# Side-chain swaps in a minibinder against the phosphatase NudJ

The target is the phosphatase NudJ, with this sequence: MFKPHVTVACVVQAEGHFLVVEEEINHRRLWNQPAGHLEADETLIQAAQRELFEETGIRATPQSFLQLHQWIAPDNTPFLRFCFTLDLPERLPTTPHDSDIACCHWLKPEVILQADCLRSPLVAASLVCYQRGQRYPLSLLEAFNWPFPDPA

The starting minibinder has this sequence: SPNETPNERYVFLANRLQTMMYVAKANLDLATLERAAALLEQILREIGDDAEHRASMRRLAAKLARDYPEAEREIARRSGSGGASQ

Structure prediction before any mutation:
């Protein structure tokens, strides 16, 4: 059975800067949006909220859906990446709770797009989608007859 | 990285290649697409006869071969190509 990895991510903007998490992967420090796998018994939006908090300490609900990317990584791992957006009025301090996250950065978009340390091409692609003004309502992603309670 | 395995290096360079290709196409940056082609050739030299990695690089080479002339056409379209007869 074909089972792609389902992940969520969030392009978080404040004051013309974008939130990047720096994670050590395979002896390299790589940059990504706050992101992670969809887990059991949560919606895509809930997963995005959870990953944002776990990796940055920010408690917020994404405002819009940005893009679904279907992608095959260089190691042939298949992904479906659901990327959201969040615009904050100011750059918040960060406190990563995940031991794999070394730190977070608020960076100008050109710094991110010119970096050679992006975790994947989807980091750049998601930022470009954001810069083009792409936004879809969250209602595009319906949790149909959802039987699980909201998390605490 | 001095502790990096060959496969870890391949994954890093392949991700960088795809990032360069995407950003360069989005910005219509032909020079960076040319650098992406050079990086692709570097990757092919480093992976030797690894059939799976070579197949992946061939797919990216095909995409690059499409992206470059598409970017050239879009640059020309935006410039208005002057008033010369077409």
């Amino acid at each position: 059975m074909f089972k792609p990895h389902v992940t969520v991510a969030c392009v978080v903007q404040a004051e013309g800067h974008f939130l990047v998490v720096e994670e050590e992967i395979n002896h390299r420090r790589l940059w990504n949006q706050p992101a992670g796998h969809l887990e059991a018994d949560e919606t895509l939006i809930q997963a995005a909220q959870r990953e944002l908090f776990e990796e940055t300490g920010i408690r917020a609900t994404p405002q819009s859906f940005l893009q679904l990317h279907q992608w095959i990584a260089p190691d042939n791992t298949p992904f479906l990446r659901f990327c959201f957006t969040l615009d904050l009025p100011e750059r918040l301090p960060t406190t990563p709770h995940d031991s794999d996250i070394a730190c977070c950065h608020w960076l100008k978009p050109e710094v991110i797009l010119q970096a050679d340390c992006l975790r994947s091409p989807l980091v750049a692609a998601s930022l470009v989608c954001y810069q083009r003004g792409q936004r879809y309502p969250l209602s595009l992603l319906e949790a149909f007859n959802w039987p699980f309670p909201d998390p605490a | 990285s001095p502790n990096e395995t060959p496969n870890e290096r391949y994954v890093f360079l392949a991700n960088r290649l795809q990032t360069m290709m995407y950003v360069a196409k989005a910005n219509l940056d032909l020079a960076t697409l040319e650098r992406a082609a050079a990086l692709l050739e570097q990757i092919l030299r480093e992976i030797g006869d690894d059939a799976e990695h070579r197949a992946s690089m061939r797919r990216l080479a095909a995409k690059l071969a499409r992206d470059y002339p598409e970017a050239e056409r879009e640059i020309a379209r935006r410039s208005g190509s002057g008033g010369a007869s077409q």

All structures and effects described here are computational: a prediction, not an assay, decides each outcome.

## The binder's first helix and the target's helical face

In the first step, introducing S1→A and Y22→N into the binder greatly lowers its predicted affinity for the target. Binder Y22, in helix 1, lies against target A124, A125 and V128, a nonpolar patch of helical surface. The shorter, polar asparagine leaves this patch and only grazes target P121. At the N-terminus, A1 rests on target R28, where serine merely brushed target H27 and R28. The uncovered patch is the likelier cause, although the two swaps are not separated. The starting design remains the running best.

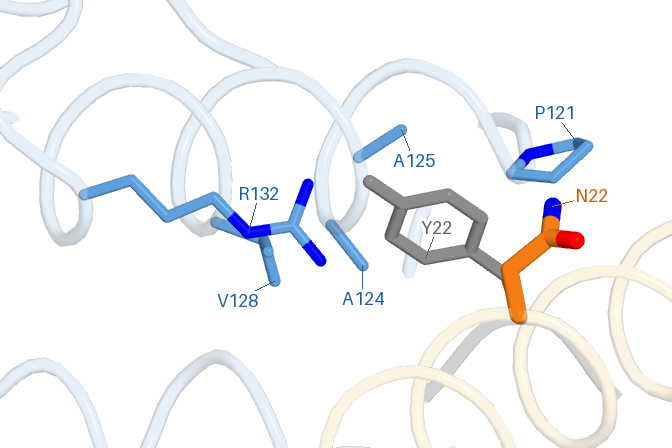
The Y22→N swap near target P121, A124, A125, V128 and R132, with the old side chain in gray, the new one in orange and the target's residues in blue. The close-ups each come from a single predicted structure, whose polar contacts are dashed; the text counts only contacts that most of the models share.

Combining Y10→Q with V23→T probably impairs binding severely. Both positions lie in helix 1. The ring of binder Y10 sits against target P74, a favorable pairing of an aromatic face with a proline, whereas glutamine finds no stable partner. T23 keeps valine's faint contact with target L113 and A124 but brings a hydroxyl to nonpolar surroundings. Binder N15 also loses its contact with target P121. Either swap could be responsible, and neither is kept.

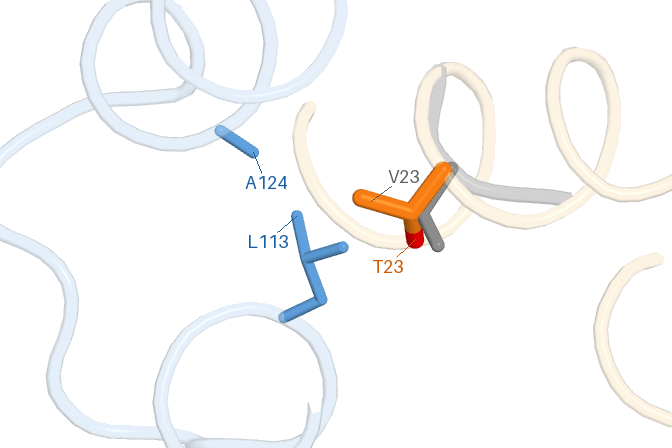
The V23→T swap beside target L113 and A124.

Introduced together, E8→N, Y22→Q and E52→L are a major setback for predicted binding. The variant cannot be placed on the target with confidence, so only the former contacts can be described. Binder E8 lay against target N26, Y22 covered the nonpolar patch, and E52, in helix 3, formed a hydrogen bond to target N76 that a leucine side chain cannot make. A polar amide at position 22 again accompanies a large decline, but shares it with two other swaps. All three are discarded.

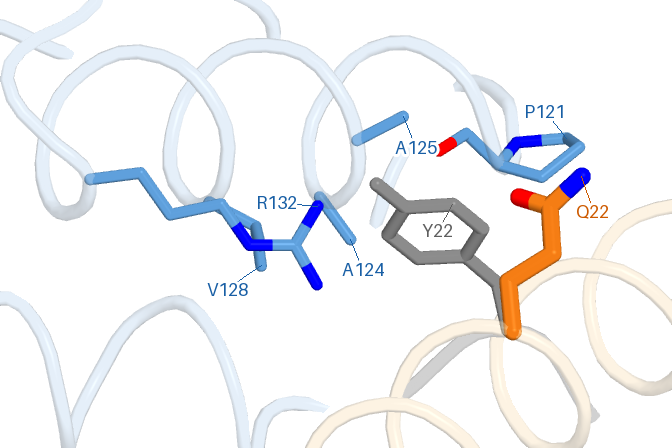
The Y22→Q swap, with the variant laid onto the earlier design's pose, near target P121, A124, A125, V128 and R132.

## The surface around target R28 and D116

The modeled complex suggests that N7→Q with R16→H, versus the running best, tightens binding to the target. In helix 1, binder N7 had no settled contact, and the longer glutamine just reaches target D75. H16 lies against target D116, as arginine did, so a compact ring can fill this place without a full positive charge. Binder Y22 meanwhile slips off target A124. These small shifts do not clearly explain the gain. Both swaps are carried forward in the new running best.

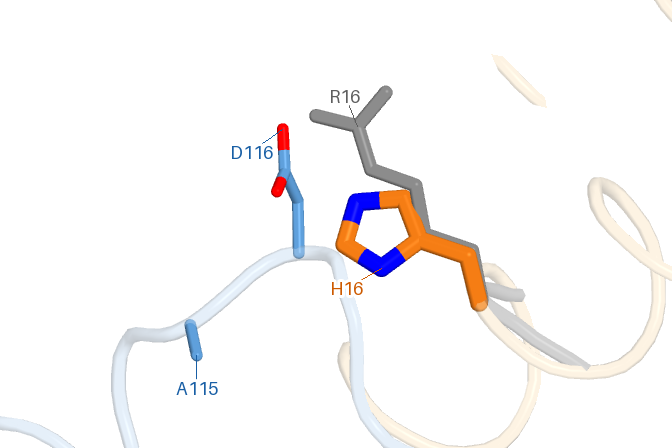
The R16→H swap beside target A115 and D116.

In the F12→Y variant, predicted recognition of the target is better. Binder F12, in helix 1, rests on the strand residues R28 and L30 of the target. Tyrosine preserves both contacts and adds a hydrogen bond to the backbone of target D116. Because the only chemical difference is one hydroxyl, that bond is a reasonable explanation: the ring continues to cover nonpolar surface while its tip finds a polar partner. Y12 joins the running best.

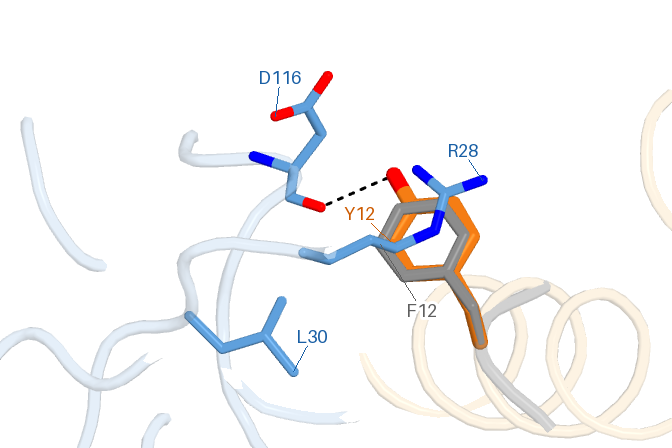
The F12→Y swap among target R28, L30 and D116.

With R9→Q, the next step, modeled binding suffers. Binder R9, in helix 1, sits close to target R28, and removing one of two neighboring positive charges might be expected to help. Glutamine, however, makes no lasting target contact, and binder S1 loses its hold on target H27. Arginine may help to position the N-terminal segment, though the contacts do not establish this. R9 is retained.

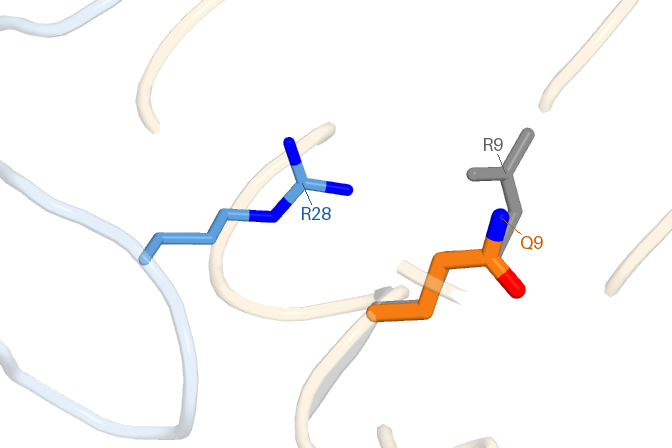
The R9→Q swap near target R28.

## Along the binding face of helix 1

Introducing Y22→V, N27→Q and L60→Y into the binder raises its predicted affinity for the target. Binder Y22 was lying on target A125 and V128, and the smaller valine settles on target A124 and A125. Unlike the amides tried earlier, it keeps the position nonpolar, which suggests that hydrophobic character matters more here than an aromatic ring. Further along helix 1, Q27 lightly touches target L113, where asparagine had no regular partner. Position 60, in helix 3, makes no persistent target contact with either side chain. The gain belongs to the three swaps jointly, and all enter the running best.

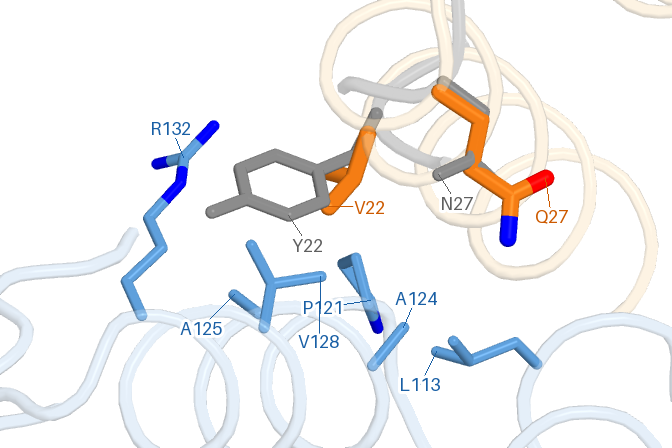
The Y22→V and N27→Q swaps near target L113, P121, A124, A125, V128 and R132.

The combination of Y12→R, A14→V and V22→Y probably weakens binding a great deal. Binder R12 still lies against target R28, but now sets one positive charge beside another and gives up both the contact with target L30 and the hydrogen bond to the target D116 backbone. V14 touches target P74, as alanine did, and Y22 returns to target A125 and V128. The close approach of binder R9 to target R28 also disappears. Since earlier running bests accommodated Y22, position 12 is the leading suspect, though it is not isolated. The variant is set aside.

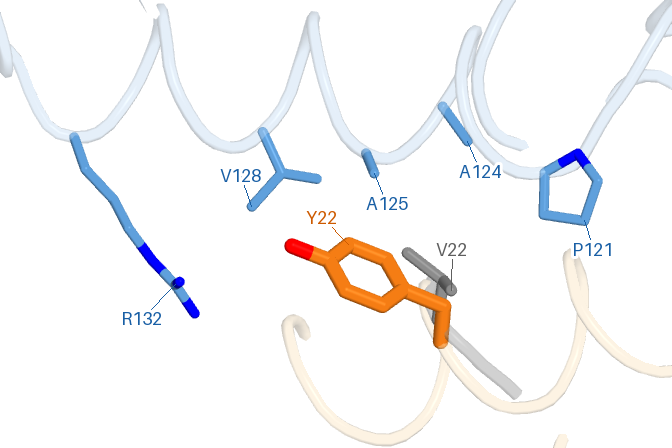
The V22→Y swap near target P121, A124, A125, V128 and R132.

Made together, N3→L, E8→L and Q18→I are a setback for computed binding. Binder Q18, in the middle of helix 1, both lies on target P121 and forms a hydrogen bond with target W71. Isoleucine keeps the first contact but has no polar group for the second. L8 stays against target N26, while L3 loses asparagine's contact with target H27 and binder V22 comes away from target A124. The missing hydrogen bond is a plausible contributor, and added hydrophobicity evidently does not compensate for the losses. The running best is unchanged.

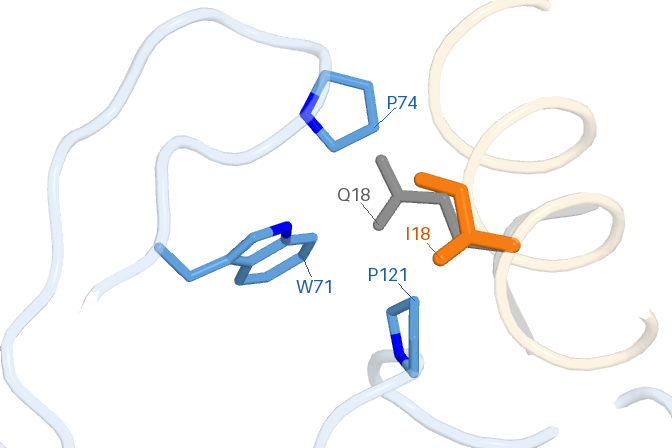
The Q18→I swap among target W71, P74 and P121.

## The chain ends and the flanks of the interface

The modeled complex suggests that S1→L with S56→D leaves binding about where it stands in the running best. Binder residue 1 trades a contact with target H27 for one with target R28. In helix 3, D56 skims target P74, where serine had no steady partner. Both changes appear peripheral, and neither is adopted.

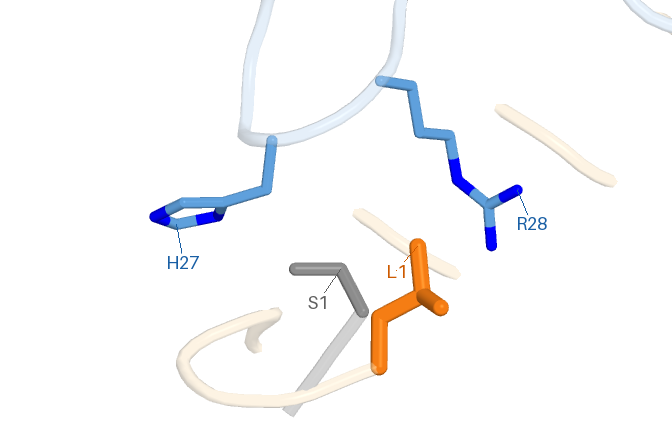
The S1→L swap near target H27 and R28.

In the A84→L variant, predicted recognition of the target is essentially intact. Position 84 lies in the binder's C-terminal tail, and neither side chain stays in contact with the target. The extra nonpolar surface apparently has nothing to cover, and A84 stays.

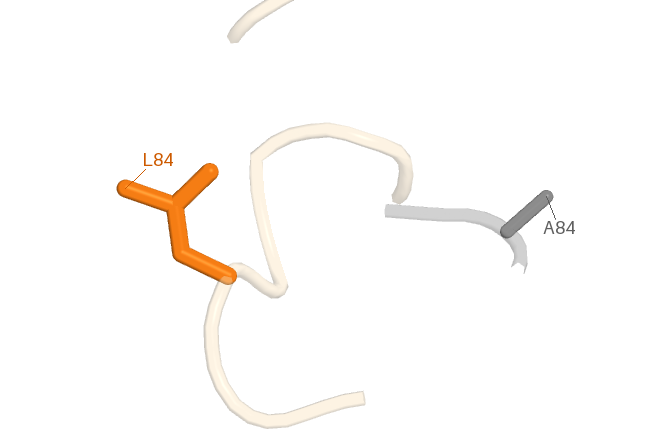
The A84→L swap, with the old binder laid onto the new pose and no target residue close enough to be drawn.

As for G82→S, modeled binding is largely unaffected. Serine adds a hydroxyl and some backbone restraint to the same tail, but engages the target no more than glycine does. The running best keeps G82.

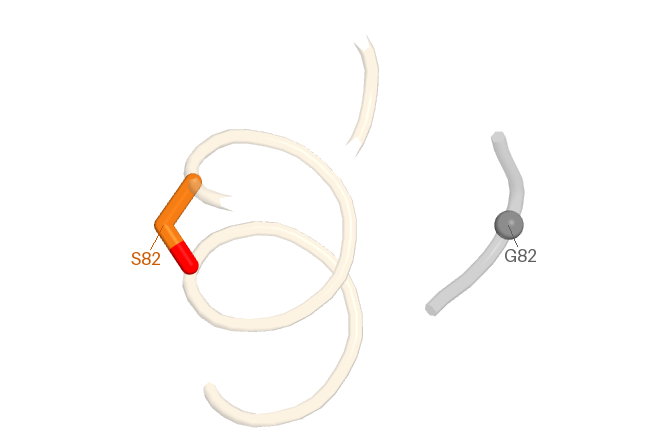
The G82→S swap, with the old binder laid onto the new pose and no target residue near enough to show.

Introducing A26→P into the binder sharply lowers its predicted affinity for the target. Binder A26 sits against target V128, a contact that proline loses. Proline also lacks the backbone NH needed for helical hydrogen bonding, so it probably distorts helix 1 just beyond V22 and V23. A new hydrogen bond from binder R59 to target N76 does not offset the loss, and A26 is kept.

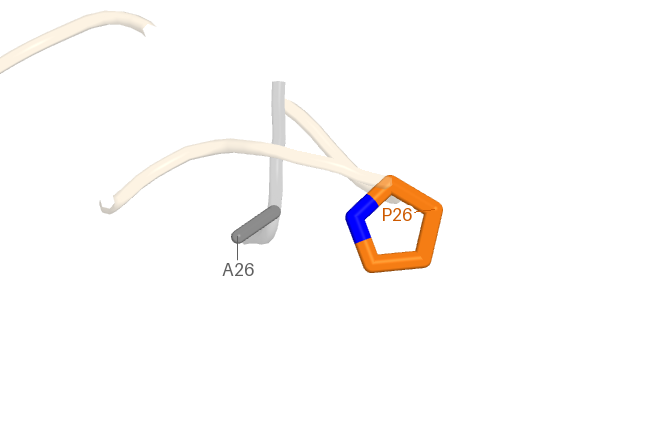
The A26→P swap, with the old binder laid onto the new pose and no target residue within drawing range.

N3→D probably makes little difference to binding. In the binder's N-terminal loop, aspartate has nearly the shape of asparagine and lies against target H27 in its place. The added negative charge brings no evident advantage, so the swap is not taken up.

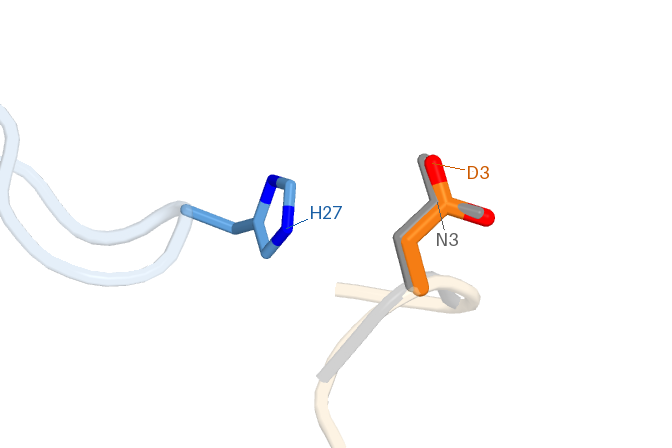
The N3→D swap beside target H27.

Introduced as a pair, E4→A and Y12→W are a large setback for predicted binding. Alanine removes the salt bridge between binder E4 and target R28. Tryptophan still rests on target R28, but the bulkier ring loses target L30 and the hydrogen bond to the target D116 backbone, as arginine did. Binder N3 also leaves target H27, and binder R9 no longer lies close to target R28. The whole region around target R28 seems to loosen, with neither swap's share resolved. Both are rejected.

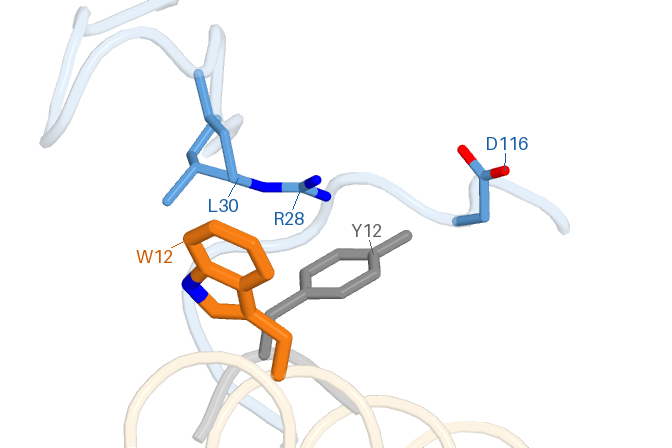
The Y12→W swap among target R28, L30 and D116.

The modeled complex suggests that N3→G, versus the running best, hardly changes binding to the target. Without a side chain, binder residue 3 only brushes target H27. Together with the aspartate result, this implies that the contact contributes little. N3 remains.

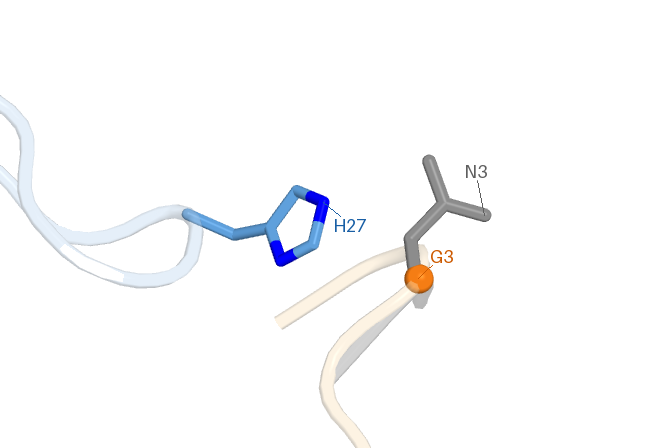
The N3→G swap beside target H27.

## The resulting interface

The best design overall carries N7→Q, F12→Y, R16→H, Y22→V, N27→Q and L60→Y. Its predicted binding is far better than that of the starting design, and its interface is modeled with confidence.

Its sequence is: SPNETPQERYVYLANHLQTMMVVAKAQLDLATLERAAALLEQILREIGDDAEHRASMRRYAAKLARDYPEAEREIARRSGSGGASQ

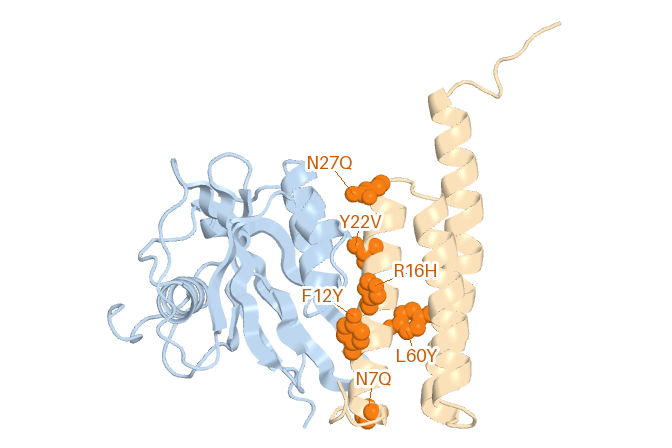
The whole final complex, with the target in pale blue, the binder in pale orange and the side chains that differ from the start as orange spheres.

The predictions favor a binder that presents an unbroken helix 1 to NudJ. The clearest preference is for tyrosine at binder position 12, with its ring on target R28 and L30 and its hydroxyl within reach of the target D116 backbone. Further along, they favor compact nonpolar side chains: V22 on target A124 and A125, V23 on target L113 and A26 on target V128. Between these regions, binder Y10, A14 and N15 surround target P74, H16 meets target D116, and Q18 supplies a hydrogen bond to target W71. On the flanks, the favored design keeps acidic E4 paired with target R28 and E52 bonded to target N76. Apart from positions 12 and 26, these preferences rest on combined swaps or on contacts alone.

The predictions disfavor proline at binder position 26 and glutamine in place of R9, despite the nearby like charge. Less certainly, they disfavor polar amides at position 22, arginine or tryptophan at position 12, and removal of the ring at position 10 or the polar groups at positions 4, 18 and 52. Positions 3, 82 and 84 tolerate the single swaps tried but offer no predicted gain.